Scientist: The target is thioredoxin domain-containing protein 17 from Endopterygota, or a domain of it: MVVTHNVKGYDEFTKKMEELENGDEPVHVLFSGGKDEKGESWCPYCVKAEPVIHDALKKAPGNSHFVHVDVGERAYWKDLNCPFRKDPNTHLIFLPTLLRWKRPQRLDGERCSNQDLVEMMFEDED

The starting antibody Fv, with heavy (HC) and light (LC) chains each numbered sequentially, is: VH: QVQLQQSGSELVRPGASVKLSCKASGYTFTSSEMHWVKQRPGQGLEWIGTISLLLGSSYYDEKFKNKATLTVDTSSSTAFMQLSSLTSEDSAVYFCTRYVYDKGSNALRDYWGQGTLVTVSA VL: QAVVTQESALTTSPGETVTLTCRSSTGKVTRRLFVNWVQEKPDHFFTGLIGDNFKKYPGVPARFSGSLIGHKAALTITGAQTEDESVYFCALQYRLRRVFGGGTKLTVL

In silico complex, binder last:
């Protein structure tokens, strides 16, 4: 069973990642734009990717973690001082971003809406 | 279709700066990054960095972060790379390359500019 | 950081099958490194062949195929032709970086 975590903003993100630091289980992280007052993400590529990622999680190994990070409002994201852009573990330059925590695997943008690529990111490969 | 047109060759003196351009055409809103690559004779390809064509945020290889500065003019879909404090080690052909999701192959496809020769002459 | 290694040169003949390899200093080349193969034709003309490991781009001849063999990525040309004489680069994706191999000069005689 995939363990899902939902965090909002940089402080919750860093706290959650610290909690997961010492485990040996795979940790996948999705960064997406926050939801507006109508409940829809301001990030159209994130909206497009979300159902694909949700479906692909059904194929993830039961011992993996999935962390969904709401990076906040559009204005916060576009600020040059946004901590998600400066963090050496993320260096976010666009949304959505799906990465494997502290590993080289990373999907950005429209690749996050490609079912085959997203499923491959969650698969355990020896 | 997707094309990248780079600025013409440069002959510059040591210590100077040069600014190279790369204009993207056939641009789609699904592509958001431009990469820069260096090729010296007899050397392979060296990745310099990437920049979001939408947001202008950039990320550099450690070797180049004090050498290269990437910028973008989003209204004209033109990316720029400034090389500073030029030395003979900077003489090379520089490429912009863009990765665009291609629905025909269902893969991220790399497109390459024609290259800009920079010659640093003592 | 990762060092990507390719054969420096290979020679083949028209009609022969040739395989170029691409290995990483970090270990096994997996599908999650999203192998790219790029051809450099004379006068610095770069054109992509294969992306996301195995996906041939439109217009790339059927004789080209990408694969993962053992711990390496491979580009196979089945029935090489004289126009295939080029330098071929692989690239692996490490987070935001593209790490290129040194390139393989393929000679077809």
């Amino acid at each position: 069973m995939v363990v899902t975590h939902n965090v909002k903003g940089y402080d919750e993100f860093t706290k959650k990642m610290e909690e997961l630091e010492n485990g040996d289980e795979p940790v996948h992280v999705l960064f997406s734009g926050g939801k507006d007052e109508k409940g829809e993400s301001w990030c159209p590529y994130c909206v497009k990717a979300e159902p694909v990622i949700h479906d692909a999680l059904k194929k993830a190994p039961g011992n993996s973690h999935f962390v969904h990070v709401d990076v906040g409002e559009r204005a916060y994201w576009k600020d040059l001082n946004c901590p998600f852009r400066k963090d050496p573990n993320t260096h976010l330059i666009f949304l959505p971003t799906l990465l494997r925590w502290k590993r080289p695997q990373r999907l950005d943008g429209e690749r996050c809406s490609n079912q085959d690529l997203v499923e491959m990111m969650f698969e355990d490969e020896d | 279709q997707v094309q990248l047109q780079q600025s013409g060759s440069e002959l510059v003196r040591p210590g100077a700066s040069v600014k190279l351009s790369c204009k993207a055409s056939g641009y789609t809103f699904t592509s958001s990054e431009m990469h820069w690559v260096k090729q010296r004779p007899g050397q392979g390809l060296e990745w310099i960095g990437t920049i979001s064509l939408l947001l202008g945020s950039s990320y550099y290889d450690e070797k180049f972060k004090n050498k290269a500065t990437l910028t973008v003019d989003t209204s004209s879909s033109t990316a720029f790379m400034q090389l500073s404090s030029l030395t003979s080690e900077d003489s090379a052909v520089y490429f912009c390359t863009r990765y665009v999701y291609d629905k025909g192959s269902n893969a991220l496809r790399d497109y390459w500019g024609q290259g800009t020769l920079v010659t640093v002459s003592a | 950081q990762a060092v990507v290694t390719q054969e420096s040169a290979l020679t083949t003949s028209p009609g022969e099958t040739v395989t170029l390899t691409c290995r990483s200093s970090t270990g096994k080349v997996t599908r999650r490194l999203f192998v790219n193969w790029v051809q450099e034709k004379p006068d610095h003309f770069f054109t992509g062949l294969i992306g996301d490991n195995f996906k041939k781009y439109p217009g790339v001849p059927a004789r080209f195929s990408g694969s993962l063999i053992g711990h390496k990525a491979a580009l196979t040309i089945t029935g090489a032709q004289t126009e295939d004489e080029s330098v071929y680069f692989c690239a692996l994706q490490y987070r935001l970086r593209r790490v290129f191999g040194g390139g393989t000069k393929l000679t077809v005689l």

Where do they meet?

Colleague: The HC loops reach target Lys78, Arg85, His91 and Phe94. The LC loops cover target Pro104 to Leu107, Leu117, Met120 and the acidic tail, and both chains meet target Arg111. All structures and effects here come from computer prediction, not measurement.

Scientist: What happens in the first trial, LC Arg31Lys? The arginine rests on target Met120 and forms a salt bridge with Glu123.

Colleague: Predicted binding is improved, making this the incumbent, the design to beat and build on. Lysine keeps the Met120 contact without the salt bridge. That bridge seems dispensable, though its loss doesn't explain the gain.

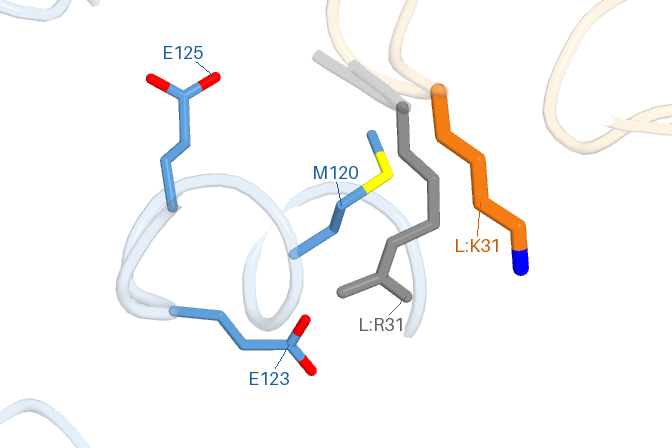
LC Arg31Lys near target Met120, Glu123 and Glu125, with the old side chain gray, the new one orange and target residues blue. The close-ups each come from a single predicted structure, whose polar contacts are dashed; the text follows the consensus of the predictions, so the two can differ.

Scientist: And HC Ser57Leu, replacing a serine that hydrogen-bonds to target Arg85?

Colleague: It underperforms in silico, so serine stays. Leucine lies against target Arg85 and Ile93, but the hydrogen bond goes, and HC Tyr101 loses touch with target Glu110 and Asn114. The extra bulk may shift the heavy chain.

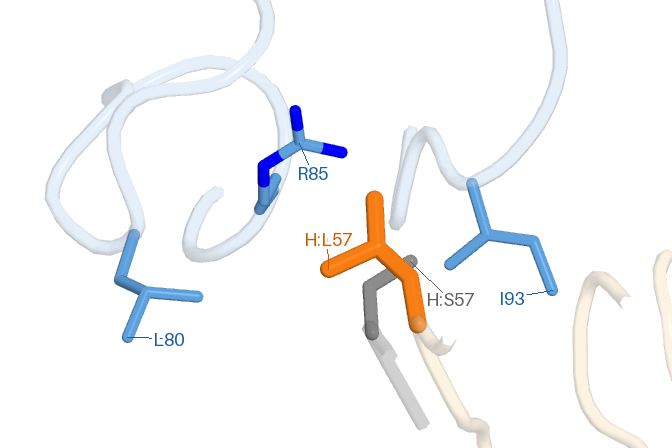
HC Ser57Leu with target Leu80, Arg85 and Ile93.

Scientist: LC Arg32 touches target Gln105, Met120 and Glu125, bonds to the backbone of Met120 and Glu123, and pairs its charge with Glu125. What does Arg32Ser do?

Colleague: It is predicted to boost binding greatly and joins the incumbent. Serine keeps only target Gln105, now with a hydrogen bond. Meanwhile LC Phe34 reaches target Met121, and LC Gln93 bonds to the backbone of target Arg106. A small residue probably lets the neighboring loops settle, which may be worth more than gripping the tail.

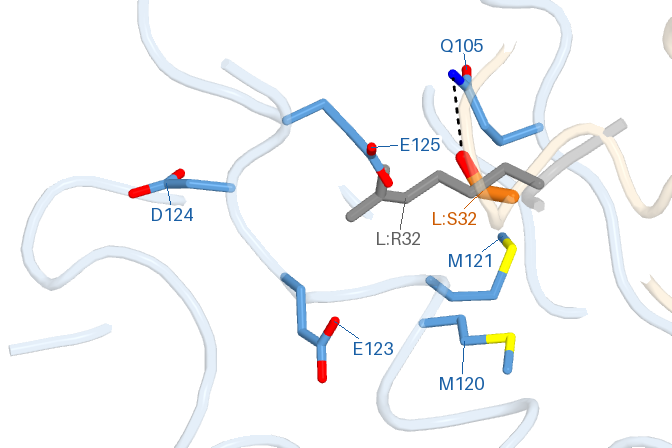
LC Arg32Ser among target Gln105, Met120, Met121 and Glu123 to Glu125.

Scientist: Next is LC Tyr94Arg, where the ring sits against target Pro104.

Colleague: Predicted binding is reduced, and tyrosine is kept. Arginine still meets the proline, and LC Thr30 and Ser32 gain hydrogen bonds to target Glu125, but LC Phe34 leaves target Met120 and HC Tyr101 leaves target Arg111. An aromatic face likely suits proline better than a flexible, charged chain.

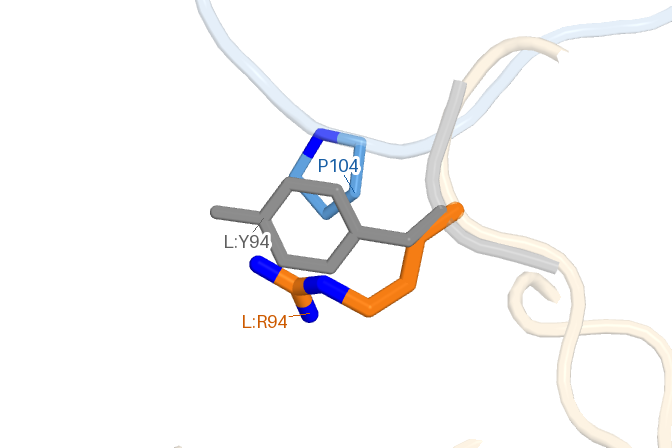
LC Tyr94Arg beside target Pro104.

Scientist: How about HC Leu108Glu? The leucine leans on target Arg111.

Colleague: Predicted binding is essentially unchanged, so the incumbent stands. Glutamate bonds to target Asn114 instead of pairing with the arginine. HC Tyr99 picks up target Arg111 and Asn114 as HC Tyr101 releases them, so the exchanges may cancel.

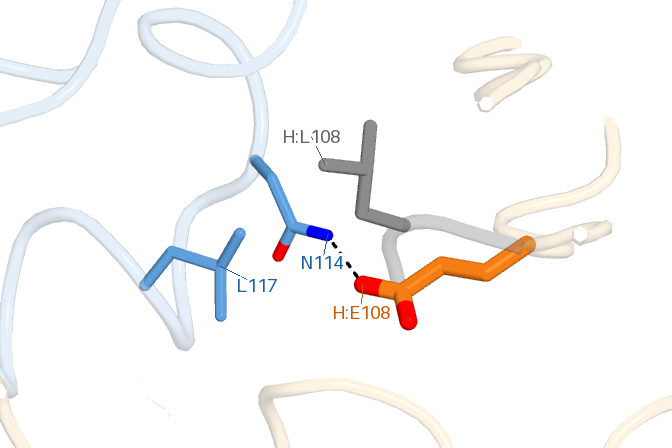
HC Leu108Glu near target Asn114 and Leu117, with the old binder laid onto the new pose.

Scientist: LC Phe54 has no consistent contact with the target. What comes of Phe54His?

Colleague: The mutation is computed to be unfavorable and is dropped. Histidine only grazes target Met120. LC Lys31 gains contact with the tail, while HC Tyr101 loses target Glu110, Arg111 and Asn114. The effect looks indirect, perhaps through loop shape.

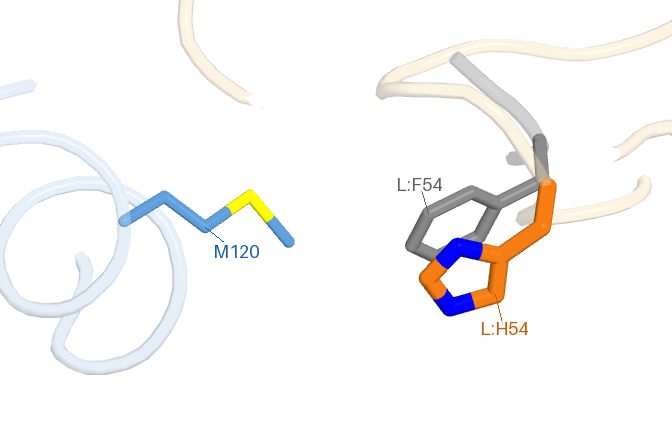
LC Phe54His near target Met120.

Scientist: And HC Ser52Glu? That serine just brushes target Ile93 and Phe94.

Colleague: This outperforms the incumbent in silico and replaces it. Glutamate lies against both residues, although HC Leu55 loses target Trp77 and LC Phe34 loses target Met120. No salt bridge appears, so its longer chain filling space is the likelier benefit.

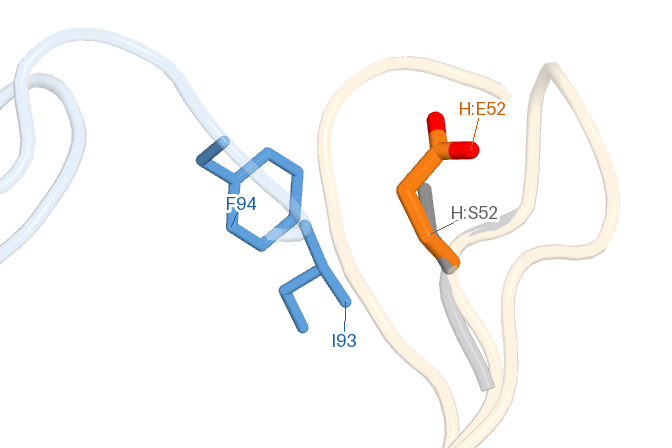
HC Ser52Glu beside target Ile93 and Phe94.

Scientist: What about LC Leu33Arg, at another contact with target Pro104?

Colleague: Predicted binding is sharply reduced, so leucine remains. Arginine still touches the proline, but LC Phe34 loses target Met121. That small change hardly explains the size of the drop. Positive charge may be unwelcome near the target's Arg100, Lys102 and Arg103.

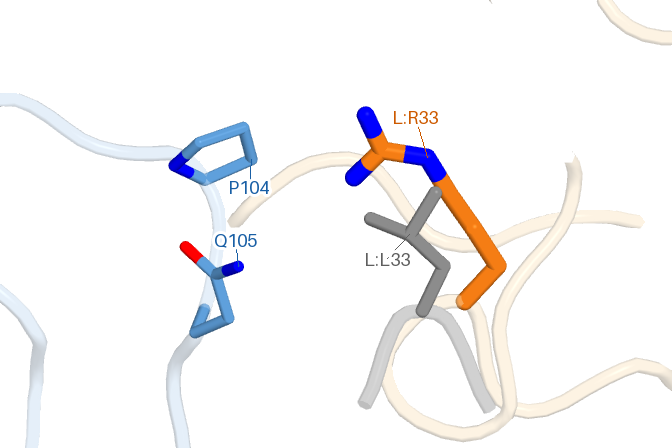
LC Leu33Arg with target Pro104 and Gln105.

Scientist: HC Leu55 now rests on target Lys78 and Leu80. How does Leu55Asp fare?

Colleague: It underperforms badly in silico and is discarded. The complex can't be placed reliably, so there are no new contacts to read. Despite the nearby positive charge, this spot probably wants a nonpolar group against the leucine and the lysine's hydrocarbon stem.

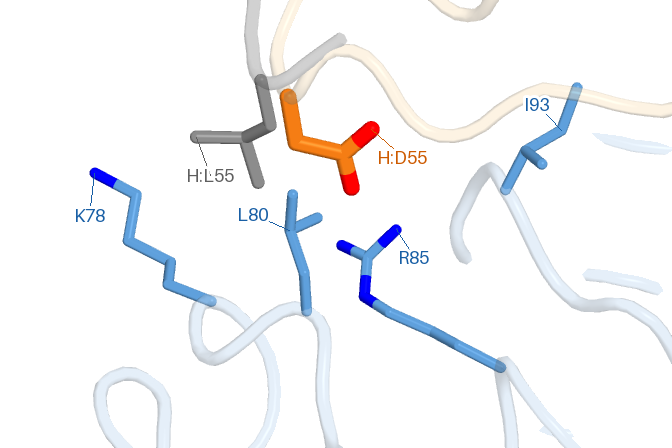
HC Leu55Asp laid onto the earlier design's pose, with target Lys78, Leu80, Arg85 and Ile93.

Scientist: Then HC Ser31Gln, where serine makes no lasting contact?

Colleague: The computed effect is about neutral, and it isn't adopted. Glutamine reaches target Tyr45 and Phe94 and bonds to the backbone of Leu95. Immobilizing and dehydrating a flexible polar side chain may cost what those contacts earn.

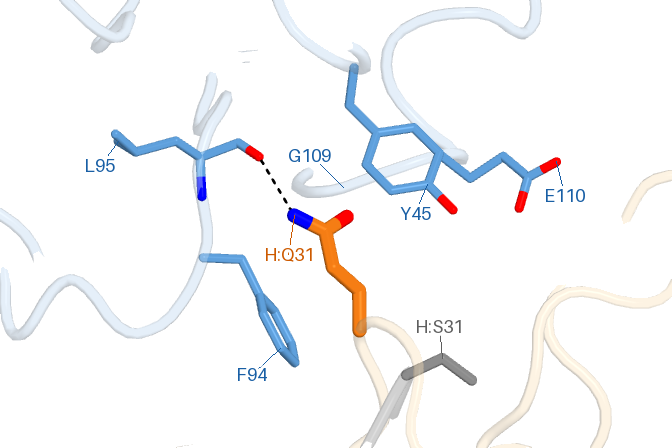
HC Ser31Gln near target Tyr45, Phe94, Leu95, Gly109 and Glu110.

Scientist: Back to HC Leu108, against target Arg111. What does Leu108Gly do?

Colleague: It is predicted to diminish binding, so leucine stays. Glycine holds no contact, HC Tyr101 loses target Glu110, and HC Asn106 loses its backbone bond to target Asn114. Since glutamate is tolerated, the trouble may be a looser loop with no side chain here.

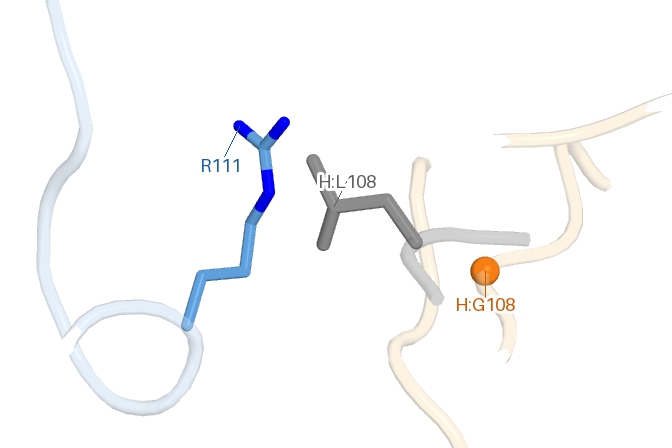
HC Leu108Gly beside target Arg111.

Scientist: And HC Tyr59Pro, replacing the ring that meets target His91?

Colleague: That is computed to be strongly unfavorable and is set aside. No trustworthy arrangement of the complex emerges. Proline removes the aromatic contact and may also distort the strand, and this trial can't separate the two.

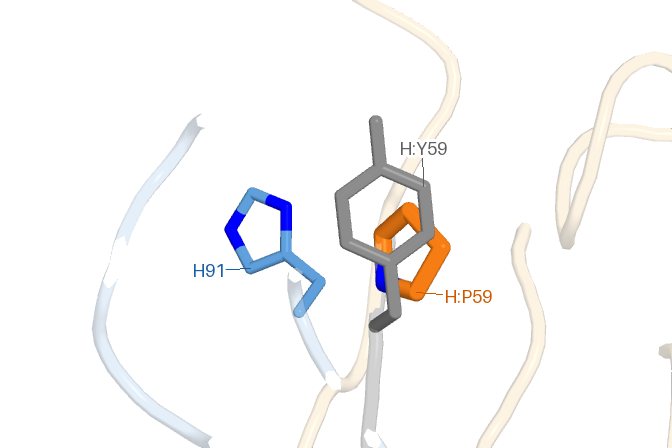
HC Tyr59Pro laid onto the earlier design's pose, with target His91.

Scientist: In this incumbent, HC Ser57 only skims target Leu80, Arg85, Leu92 and Ile93. What about Ser57Asn?

Colleague: Predicted binding is greatly reduced, and serine stays. The docking becomes too uncertain to describe. With both nonpolar leucine and polar asparagine doing worse, I suspect a shortage of room.

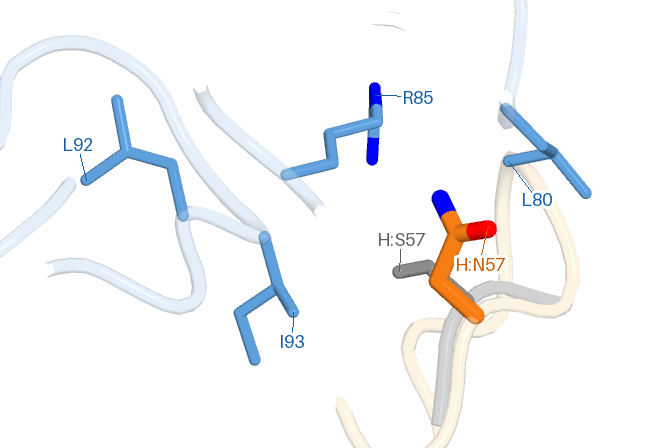
HC Ser57Asn laid onto the earlier design's pose, with target Leu80, Arg85, Leu92 and Ile93.

Scientist: LC Phe34 nestles among target Leu107, Arg111, Leu117 and Met121. What follows from Phe34Ala?

Colleague: It underperforms by a wide margin in silico, so the ring is retained. Alanine scarcely reaches target Arg111, and LC Gln93 loses its bond to the backbone of target Arg106. The mutation likely empties a largely hydrophobic pocket, which new LC hydrogen bonds to target Gln105 and Glu125 can't offset.

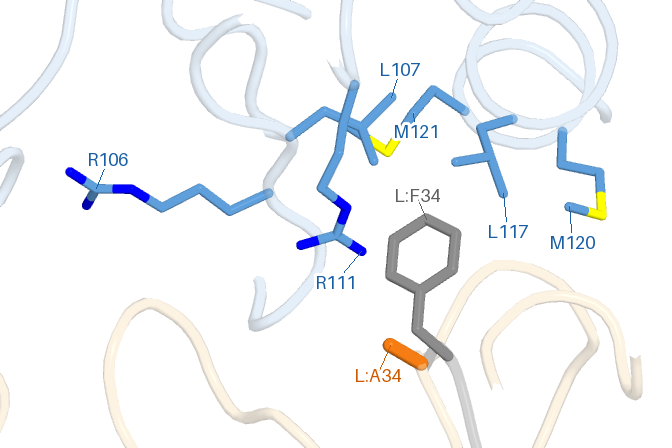
LC Phe34Ala among target Arg106, Leu107, Arg111, Leu117, Met120 and Met121.

Scientist: And LC Arg95Gly? The arginine bonds to the backbone of target Asn89, sits near Arg106, and meets Pro104 through both packing and a backbone-to-backbone hydrogen bond.

Colleague: Predicted binding is about the same, so the incumbent holds. Only the backbone bond to target Pro104 survives. Relief from charge repulsion with target Arg106 may balance the lost contacts.

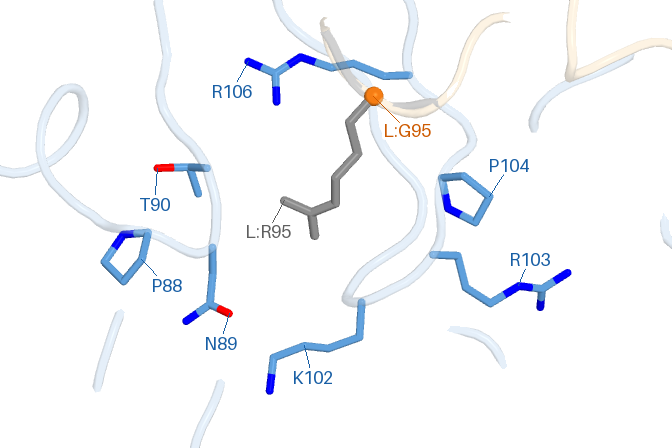
LC Arg95Gly with target Pro88 to Thr90, Lys102 to Pro104, and Arg106.

Scientist: What about HC Leu108Thr, again replacing the leucine on target Arg111?

Colleague: It neither outperforms nor underperforms appreciably in silico, and leucine is kept. Threonine lightly touches target Arg111 and Leu117. HC Tyr101 leaves target Arg111, while LC Lys55 gains a salt bridge to target Asp116. Alongside glutamate and glycine, this suggests that having a side chain matters more than its identity.

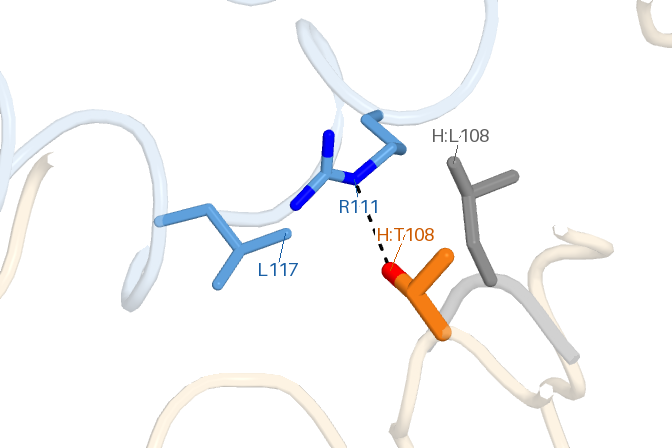
HC Leu108Thr near target Arg111 and Leu117.

Scientist: Which design comes out best overall?

Colleague: The one with HC Ser52Glu and LC Arg31Lys/Arg32Ser. Its modelled interface is confident, and its predicted binding is greatly improved over the start: VH: QVQLQQSGSELVRPGASVKLSCKASGYTFTSSEMHWVKQRPGQGLEWIGTIELLLGSSYYDEKFKNKATLTVDTSSSTAFMQLSSLTSEDSAVYFCTRYVYDKGSNALRDYWGQGTLVTVSA VL: QAVVTQESALTTSPGETVTLTCRSSTGKVTKSLFVNWVQEKPDHFFTGLIGDNFKKYPGVPARFSGSLIGHKAALTITGAQTEDESVYFCALQYRLRRVFGGGTKLTVL

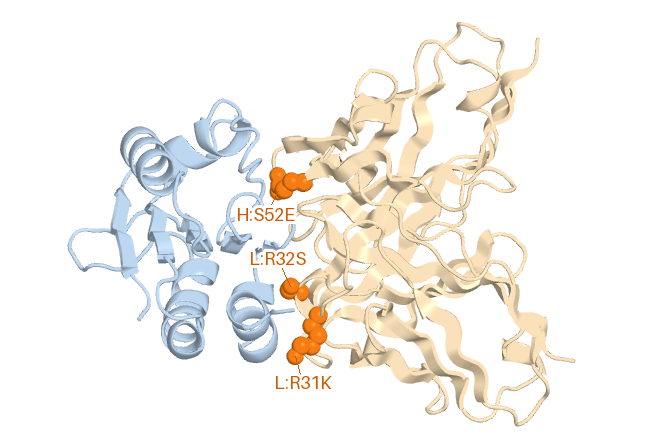
The final complex, with the target pale blue, the binder pale orange and side chains that differ from the start as orange spheres.

Scientist: So what does this target want from a binder?

Colleague: The predictions favor a large hydrophobic side chain at LC Phe34, in the pocket by target Leu107, Leu117 and Met121, and uncharged packing on target Pro104 from LC Leu33 and Tyr94. They prefer lysine at LC 31 and a small polar serine at LC 32 over arginines that grip the acidic tail. LC Asp52 and Gln93 hold target Arg111 in the model, though neither is varied.

On the HC, they favor glutamate's reach at 52, against target Ile93 and Phe94, nonpolar leucine at 55, small serine at 57 and tyrosine at 59, against target His91. HC 31, HC 108 and LC 95 show some latitude.

They argue against arginine at LC 33 or 94, alanine at LC 34, histidine at LC 54, aspartate at HC 55, added bulk at HC 57, proline at HC 59 and glycine at HC 108. Overall, they reward snug packing more consistently than extra hydrogen bonds or salt bridges.